Substitutions in a minibinder against Francci3_3586

The target was the UPF0102 protein Francci3_3586 from Frankia casuarinae.

Target sequence: MRAKDALGRFGEDVAARHLAAVGAEILDRNWRCREGELDLVVQDGESLVFCEVKTRSGTRYGSAAEAVVGRKAARIRRLAARWLAEHPHASSLVRFDVLLVSRPSTGPVRVEHIRGAF

Starting minibinder sequence: HKYKIRIDVKREGGYLFVEIYPEGEPEPALIIEIPLTEELKKLSDDEIRKMYLDFAYAFLEHMEKLEQ

Computed backbone of the complex, before any changes:
Amino acid sequence: MRAKDALGRFGEDVAARHLAAVGAEILDRNWRCREGELDLVVQDGESLVFCEVKTRSGTRYGSAAEAVVGRKAARIRRLAARWLAEHPHASSLVRFDVLLVSRPSTGPVRVEHIRGAF
Amino acid sequence: HKYKIRIDVKREGGYLFVEIYPEGEPEPALIIEIPLTEELKKLSDDEIRKMYLDFAYAFLEHMEKLEQ
């Protein structure tokens, strides 16, 4: 297992467990099509939520532009539309969240859940 | 579960912070920060600790195995 795959899998597992703890139902994980993949699809009450998980090995790694913006946000929305086309019973309320998981070499793992991030 | 843990629950600035401490440790191994929803606002600290209890044990057991 490559180191980047292990860190990413760790972050997704932590994010999924957090979502389950707060009452969301995991509908899909790592759903893939030819154009890309969706990290997590969950039912949160009446909302269908597409969650992007960003995982880092340090607390200062990266910039304030960690938000999902521009072309990446548009890409995830297109992938969500494909997911909805394959699941015609999905809720009509849709939301896009970001979960930031930090796993530094020292100090606590940190999970930040940003609802409606994009 | 065979491990004793401490789960601290804090509410600040419209956010819920859940901090998970391994037994006897002064610093948390995991901090979760989420917005306070109306549903979460109605829960007691004990109820929130119960929501995260199984996750906390699973997380700490996993981290312990990685250090061996």

All structures and binding outcomes described here were computed, and none was measured.

The first step made the Y52W+F59M mutant, which was predicted to bind less avidly than the starting design. Both substitutions lay in the binder's second helix, one enlarging an aromatic ring and the other replacing a ring with a flexible chain. Neither design could be placed reliably on the target, so contacts offered no explanation. The start remained the running best.

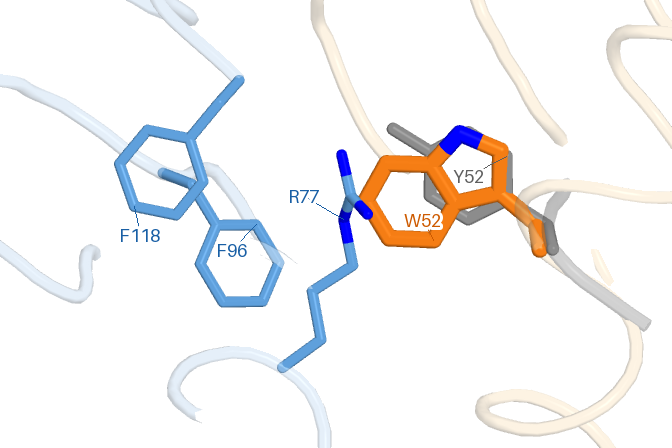
Y52W near target Arg77, Phe96 and Phe118, with the old binder laid onto the new pose; close-ups show the old side chain in gray, the new in orange and target residues in blue. Each close-up shows one of several predicted models, with close polar atoms joined by dashes; the text counts only contacts that most of the models share.

The second step was I32L, and its predicted outcome, in a word, was worse. This moved the branch point of a side chain in the binder's third strand. Leucine generally favors strands less than isoleucine does, but with the binding mode still uncertain, that was only a possible cause.

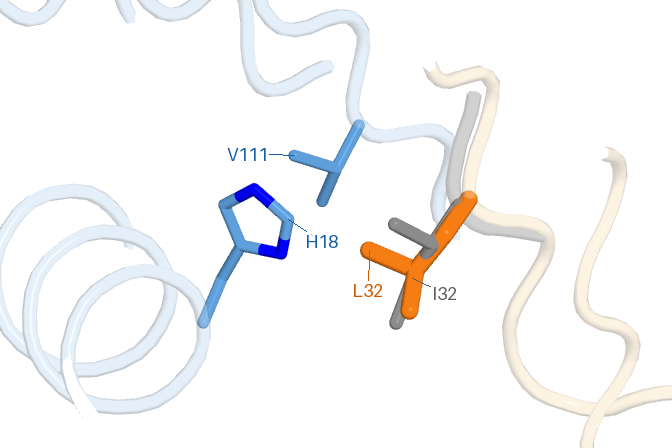
I32L with target His18 and Val111.

The prediction for step three, I34M, came to a large improvement. The binder now took up a well-defined position, with Met34 of its third strand resting against target His18. The longer, more flexible side chain may have reached the target's helix more easily, although there was no reliable earlier pose for comparison. The I34M design became the running best.

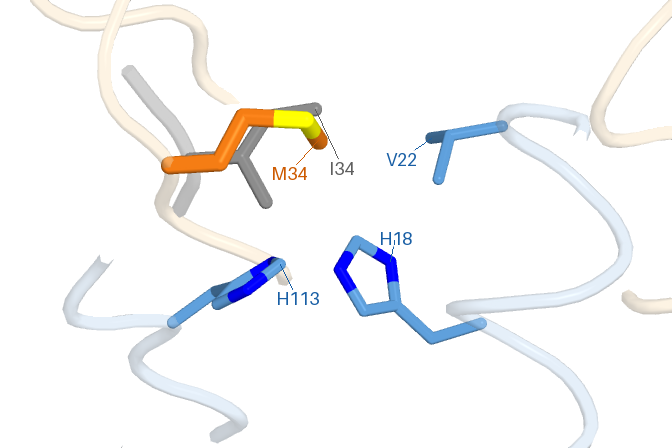
I34M with target His18, Val22 and His113.

With F59L, in step four, predicted binding fell below that of the running best. Binder Phe59 had reached from the second helix to target Phe10, Val14 and Val109, whereas leucine met only Phe10. Binder Met34, Phe55 and Met63 picked up target Val22, Val14 and Val109, respectively, while binder Ile32 lost target His18. These adjustments apparently did not make up for a ring spanning the target's helix and strand.

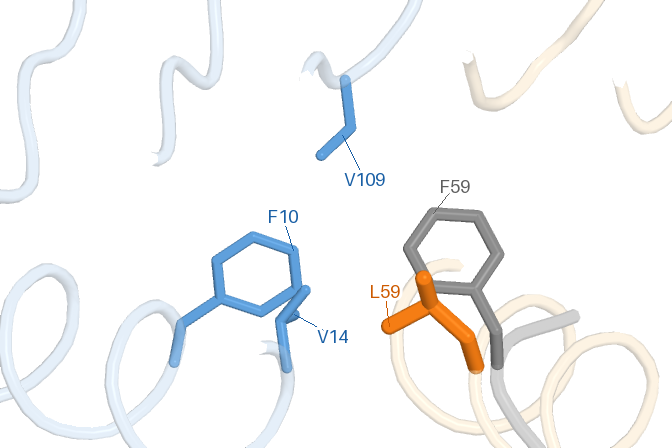
F59L with target Phe10, Val14 and Val109.

The P35S mutant of step five was expected to bind far less avidly than the running best. Binder Pro35, in the third strand, had lain against target Arg115, and with serine the complex no longer had a dependable arrangement. Proline's ring may have supplied both a packing surface and a useful restraint on the backbone.

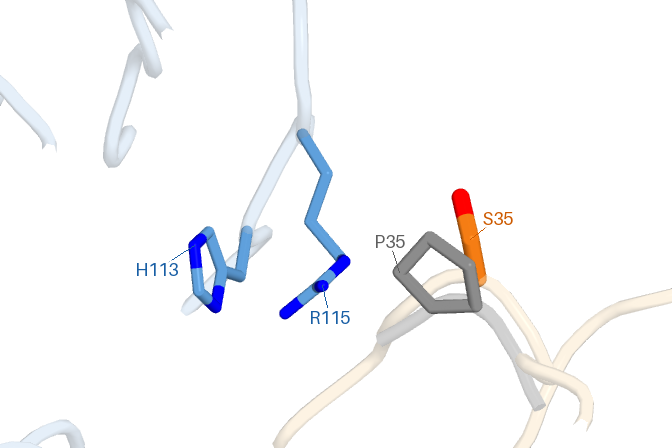
P35S with target His113 and Arg115.

Step six tried A29L, and the prediction, in short, was much worse. Either residue at this third-strand position made a backbone hydrogen bond to target Val109, so the larger side chain added no new partner. Elsewhere, binder Phe55 lost touch with target His18. The bulk may have disturbed the fit, but so small a change in contacts hardly explained the size of the drop.

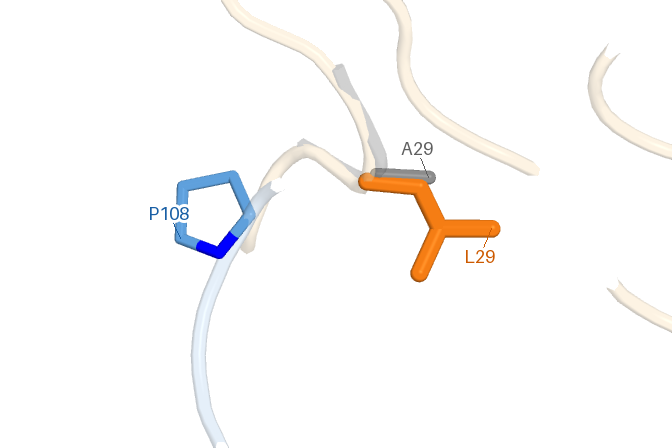
A29L with target Pro108.

For I32M+A58L, in step seven, the computed result was a large setback. Binder Met32 kept the contacts that isoleucine had made with target His18 and Val111. On the binder's second helix, Leu58 pressed against target Arg17, which alanine had only grazed, while Phe55 lost target His18. Neither substitution could be blamed alone, and the fuller contact with that arginine was no guide to the outcome.

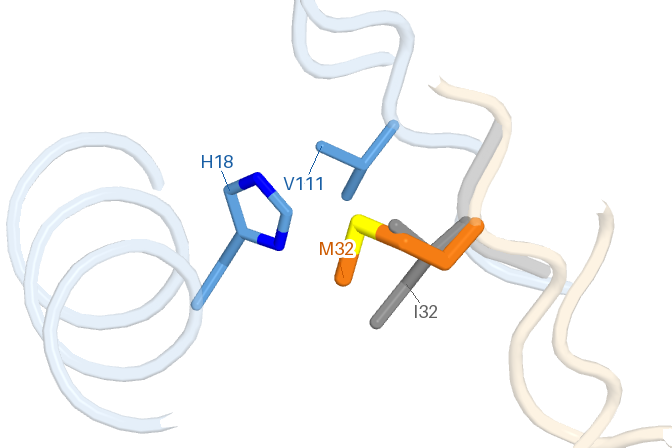
I32M with target His18 and Val111.

With T37D, in step eight, the binder ranked below the running best in predicted binding. Thr37, in a binder loop, had leaned on target Arg115. Aspartate turned this into a salt bridge, and binder Met34 gained target Val22. An exposed ion pair must repay the cost of displacing water from both charges, and this one perhaps did not.

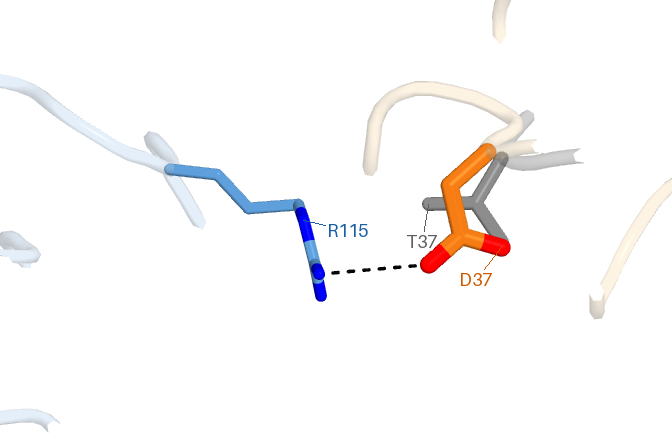
T37D with target Arg115.

Step nine's Y52F mutant was predicted to bind much more weakly than the running best. From the binder's second helix, Tyr52 had hydrogen-bonded to target His18 and covered target Ala21 and Val22. Phenylalanine lacks only the hydroxyl, yet the variant had no convincing placement. This suggested that the hydrogen bond helped hold the two helices in register.

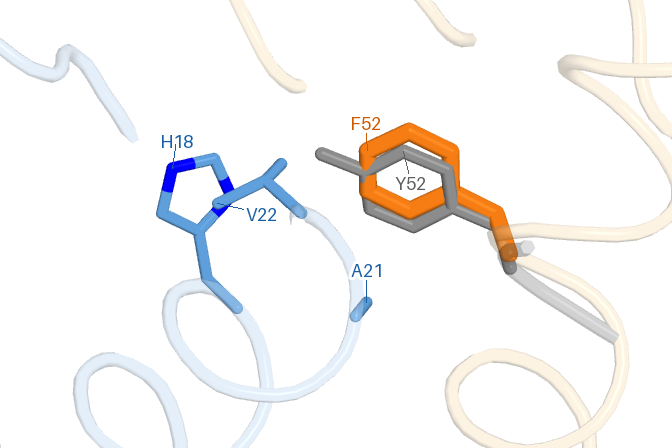
Y52F with target His18, Ala21 and Val22.

Put briefly, the prediction for P35T in step ten was far worse. Binder Pro35's contact with target Arg115 again gave way to an uncertain pose. Threonine is branched and usually suits strands, but it fared poorly just as serine had, strengthening the inference that proline's rigid, nonpolar ring mattered here.

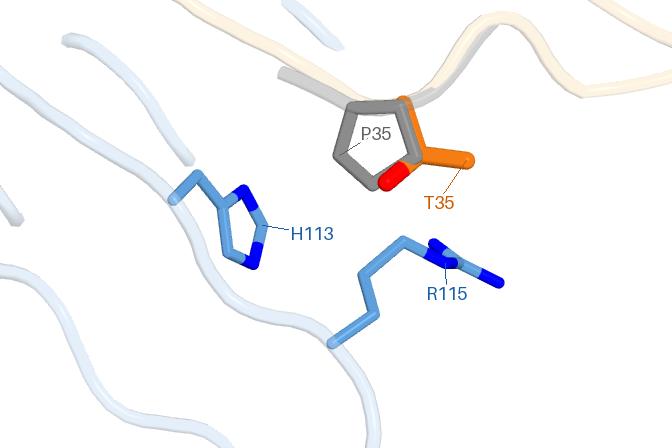
P35T with target His113 and Arg115, the variant laid onto the earlier design's pose.

Step eleven, F55E+F59L, amounted to a neutral change in predicted binding. Binder Phe55 had rested on target Arg17 and His18, whereas glutamate formed a salt bridge with that arginine and touched target Ala21. Binder Leu59 met target Val14 and Arg17, where the ring had met Phe10, Val14 and Val109. Binder His62 also gained packing and a hydrogen bond with target Asp13, and binder Met63 reached target Val109. Since F59L alone had been a setback, F55E appeared to compensate, perhaps through the new polar contacts. The pair was not carried forward.

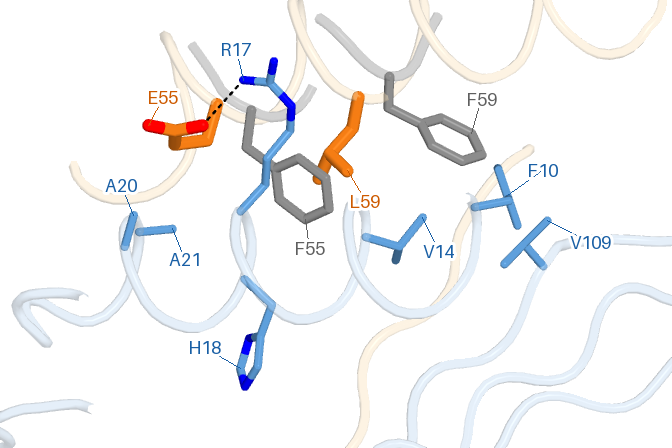
F55E+F59L with target Phe10, Val14, Arg17, His18, Ala20, Ala21 and Val109.

With Y15K, in step twelve, modelled binding rose above that of the running best. Tyr15, on the binder's second strand, had made no consistent contact with the target, while lysine just brushed target Glu112. Opposite charges attract even without close packing, which may explain a gain from so light a touch. The running best now carried Y15K+I34M.

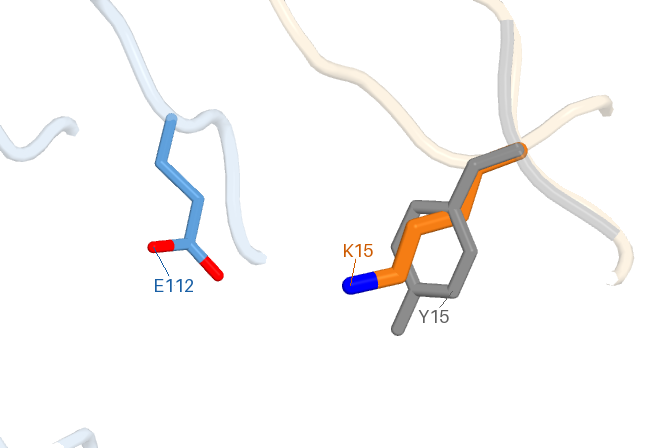
Y15K with target Glu112.

The M63K mutant of step thirteen was expected to bind far less tightly than the running best. Met63, in the binder's second helix, had sat against target Phe10, and lysine found no lasting partner. Both side chains are long and flexible, but lysine's charged tip probably preferred water to this hydrophobic patch.

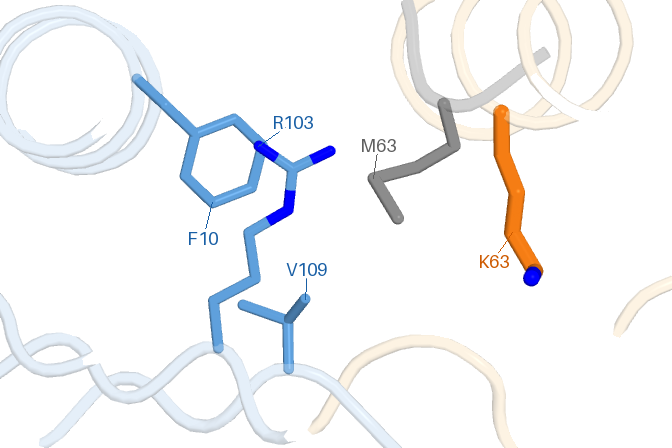
M63K with target Phe10, Arg103 and Val109.

The computed verdict on step fourteen, I31P, was much worse. Ile31, in the binder's third strand, had made backbone hydrogen bonds to target Val109 and Val111 while touching target Pro108 and Arg110. The variant adopted a different pose, with binder Pro31 against target Leu93 and bonded through its backbone to target Val94. Proline has no amide hydrogen to donate, so it likely broke the original strand pairing.

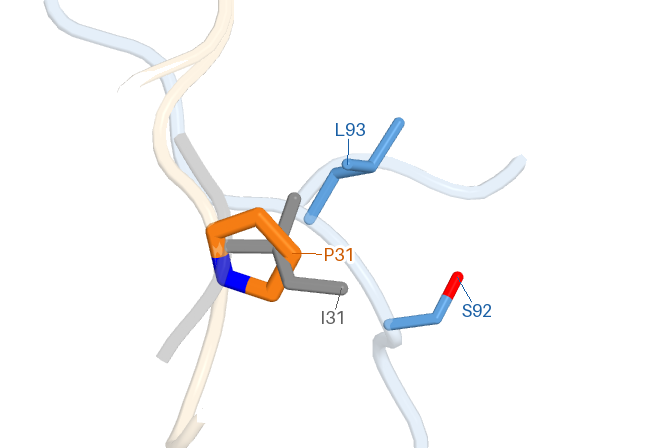
I31P with target Ser92 and Leu93, the old binder laid onto the new pose.

In summary form, the prediction for step fifteen, A29G, was a large setback. The backbone hydrogen bond to target Val109 survived, but binder Pro28 lost target Pro108 and binder Phe59 lost target Val14. Glycine may have loosened the strand. Taken with A29L, this suggested that alanine offered a useful balance of small size and limited flexibility.

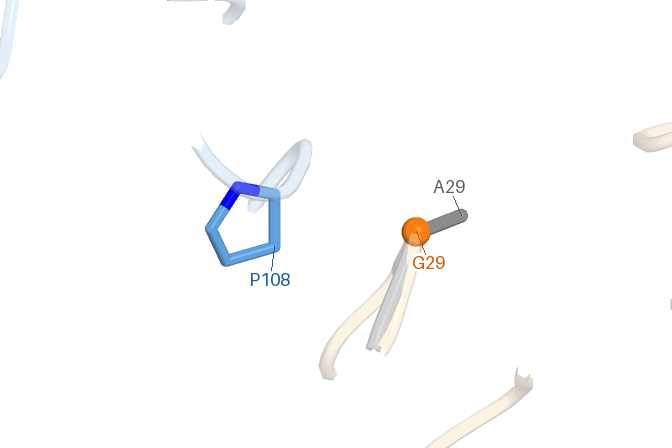
A29G with target Pro108.

With L30I+E33K, in step sixteen, the binder was predicted to outrank the running best. Both substitutions lay in its third strand. Binder Ile30 touched target Val109, as leucine had. Binder Glu33 had put a negative charge beside target Glu112, and lysine made a salt bridge there instead, keeping the backbone hydrogen bonds to target Val111 and His113. Binder Phe55 gained target Val14 and binder Ala58 gained target Arg17, while binder Ile31 lost target Arg110. Turning repulsion into attraction was a plausible cause, but neither substitution was tested alone. Both joined the running best.

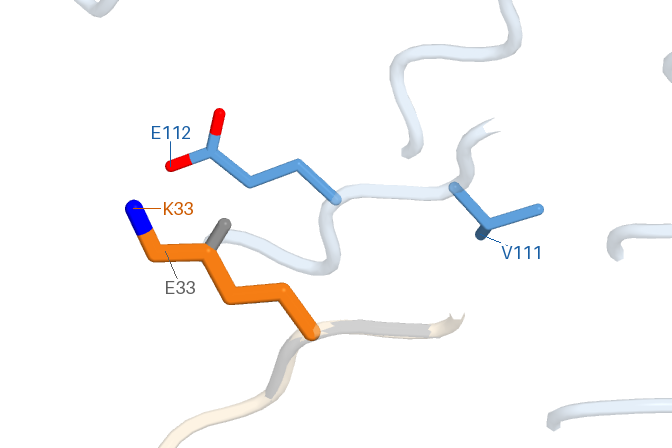
E33K with target Val111 and Glu112.

Step seventeen's I30Y mutant was predicted to bind far less avidly than the running best. Tyrosine kept the contact with target Val109 and added target Phe10, and binder Ile31 regained target Arg110. However, binder Phe59 lost target Val109. The new ring may have crowded space that the binder's helix already filled well.

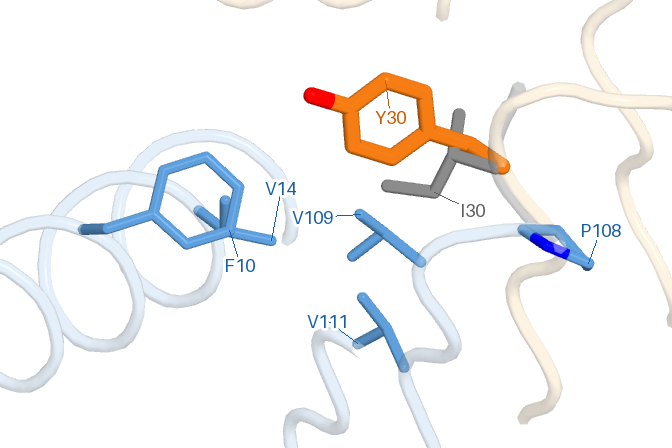
I30Y with target Phe10, Val14, Pro108, Val109 and Val111.

In a word, the predicted effect of I30V in step eighteen was neutral. Valine met target Val109 just as isoleucine had, suggesting that a compact, branched side chain was enough and the extra carbon contributed little. The running best kept its Ile30.

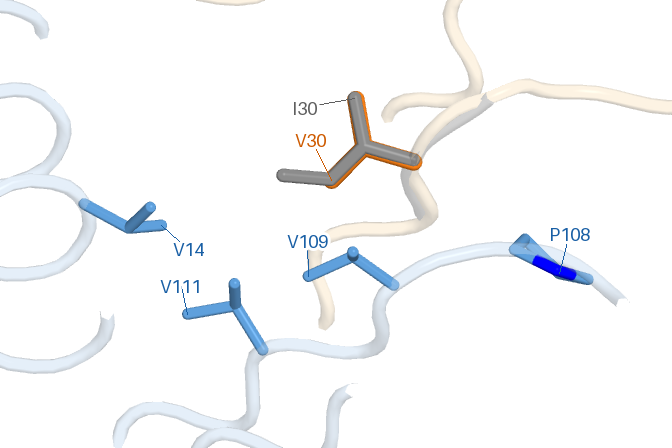
I30V with target Val14, Pro108, Val109 and Val111.

The best design overall carried Y15K+L30I+E33K+I34M. It had a confidently modelled interface and was predicted to bind far better than the start.

Final sequence: HKYKIRIDVKREGGKLFVEIYPEGEPEPAIIIKMPLTEELKKLSDDEIRKMYLDFAYAFLEHMEKLEQ

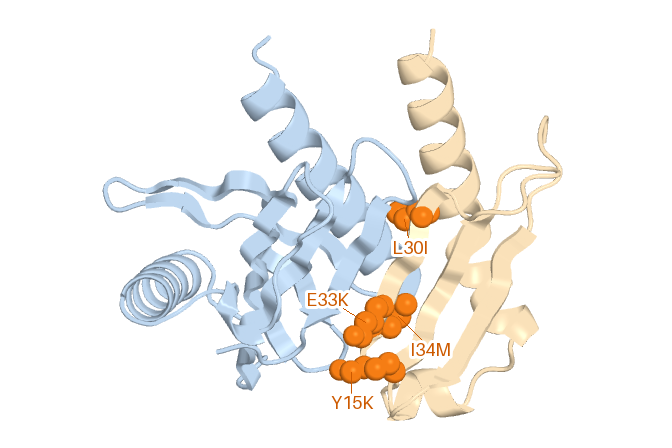
The whole final complex, with the target pale blue, the binder pale orange and the side chains that differ from the start as orange spheres.

The predictions favored a binder that paired a strand with target Val109, Val111 and His113 through the backbone of binder positions 29, 31 and 33. Along that binder strand they preferred alanine at 29, isoleucine or valine at 30, isoleucine at 31 and 32, methionine at 34 against target His18, and proline at 35 beside target His113 and Arg115. Near target Glu112 they favored lysine, at binder position 15 and probably at 33, where the evidence came from a paired substitution.

They also favored a binder helix covering the target's helix, with binder Tyr52 hydrogen-bonding to target His18, binder Phe59 spanning target Phe10, Val14 and Val109, and binder Met63 against target Phe10. Binder Phe55 covered target Val14, Arg17 and His18, though glutamate there was tolerated together with F59L. On the binder, the predictions argued against proline at 31, glycine or leucine at 29, tyrosine at 30, small polar residues at 35, aspartate at 37, loss of the hydroxyl at 52 and lysine at 63. An added contact or salt bridge was not in itself a sign of better predicted binding.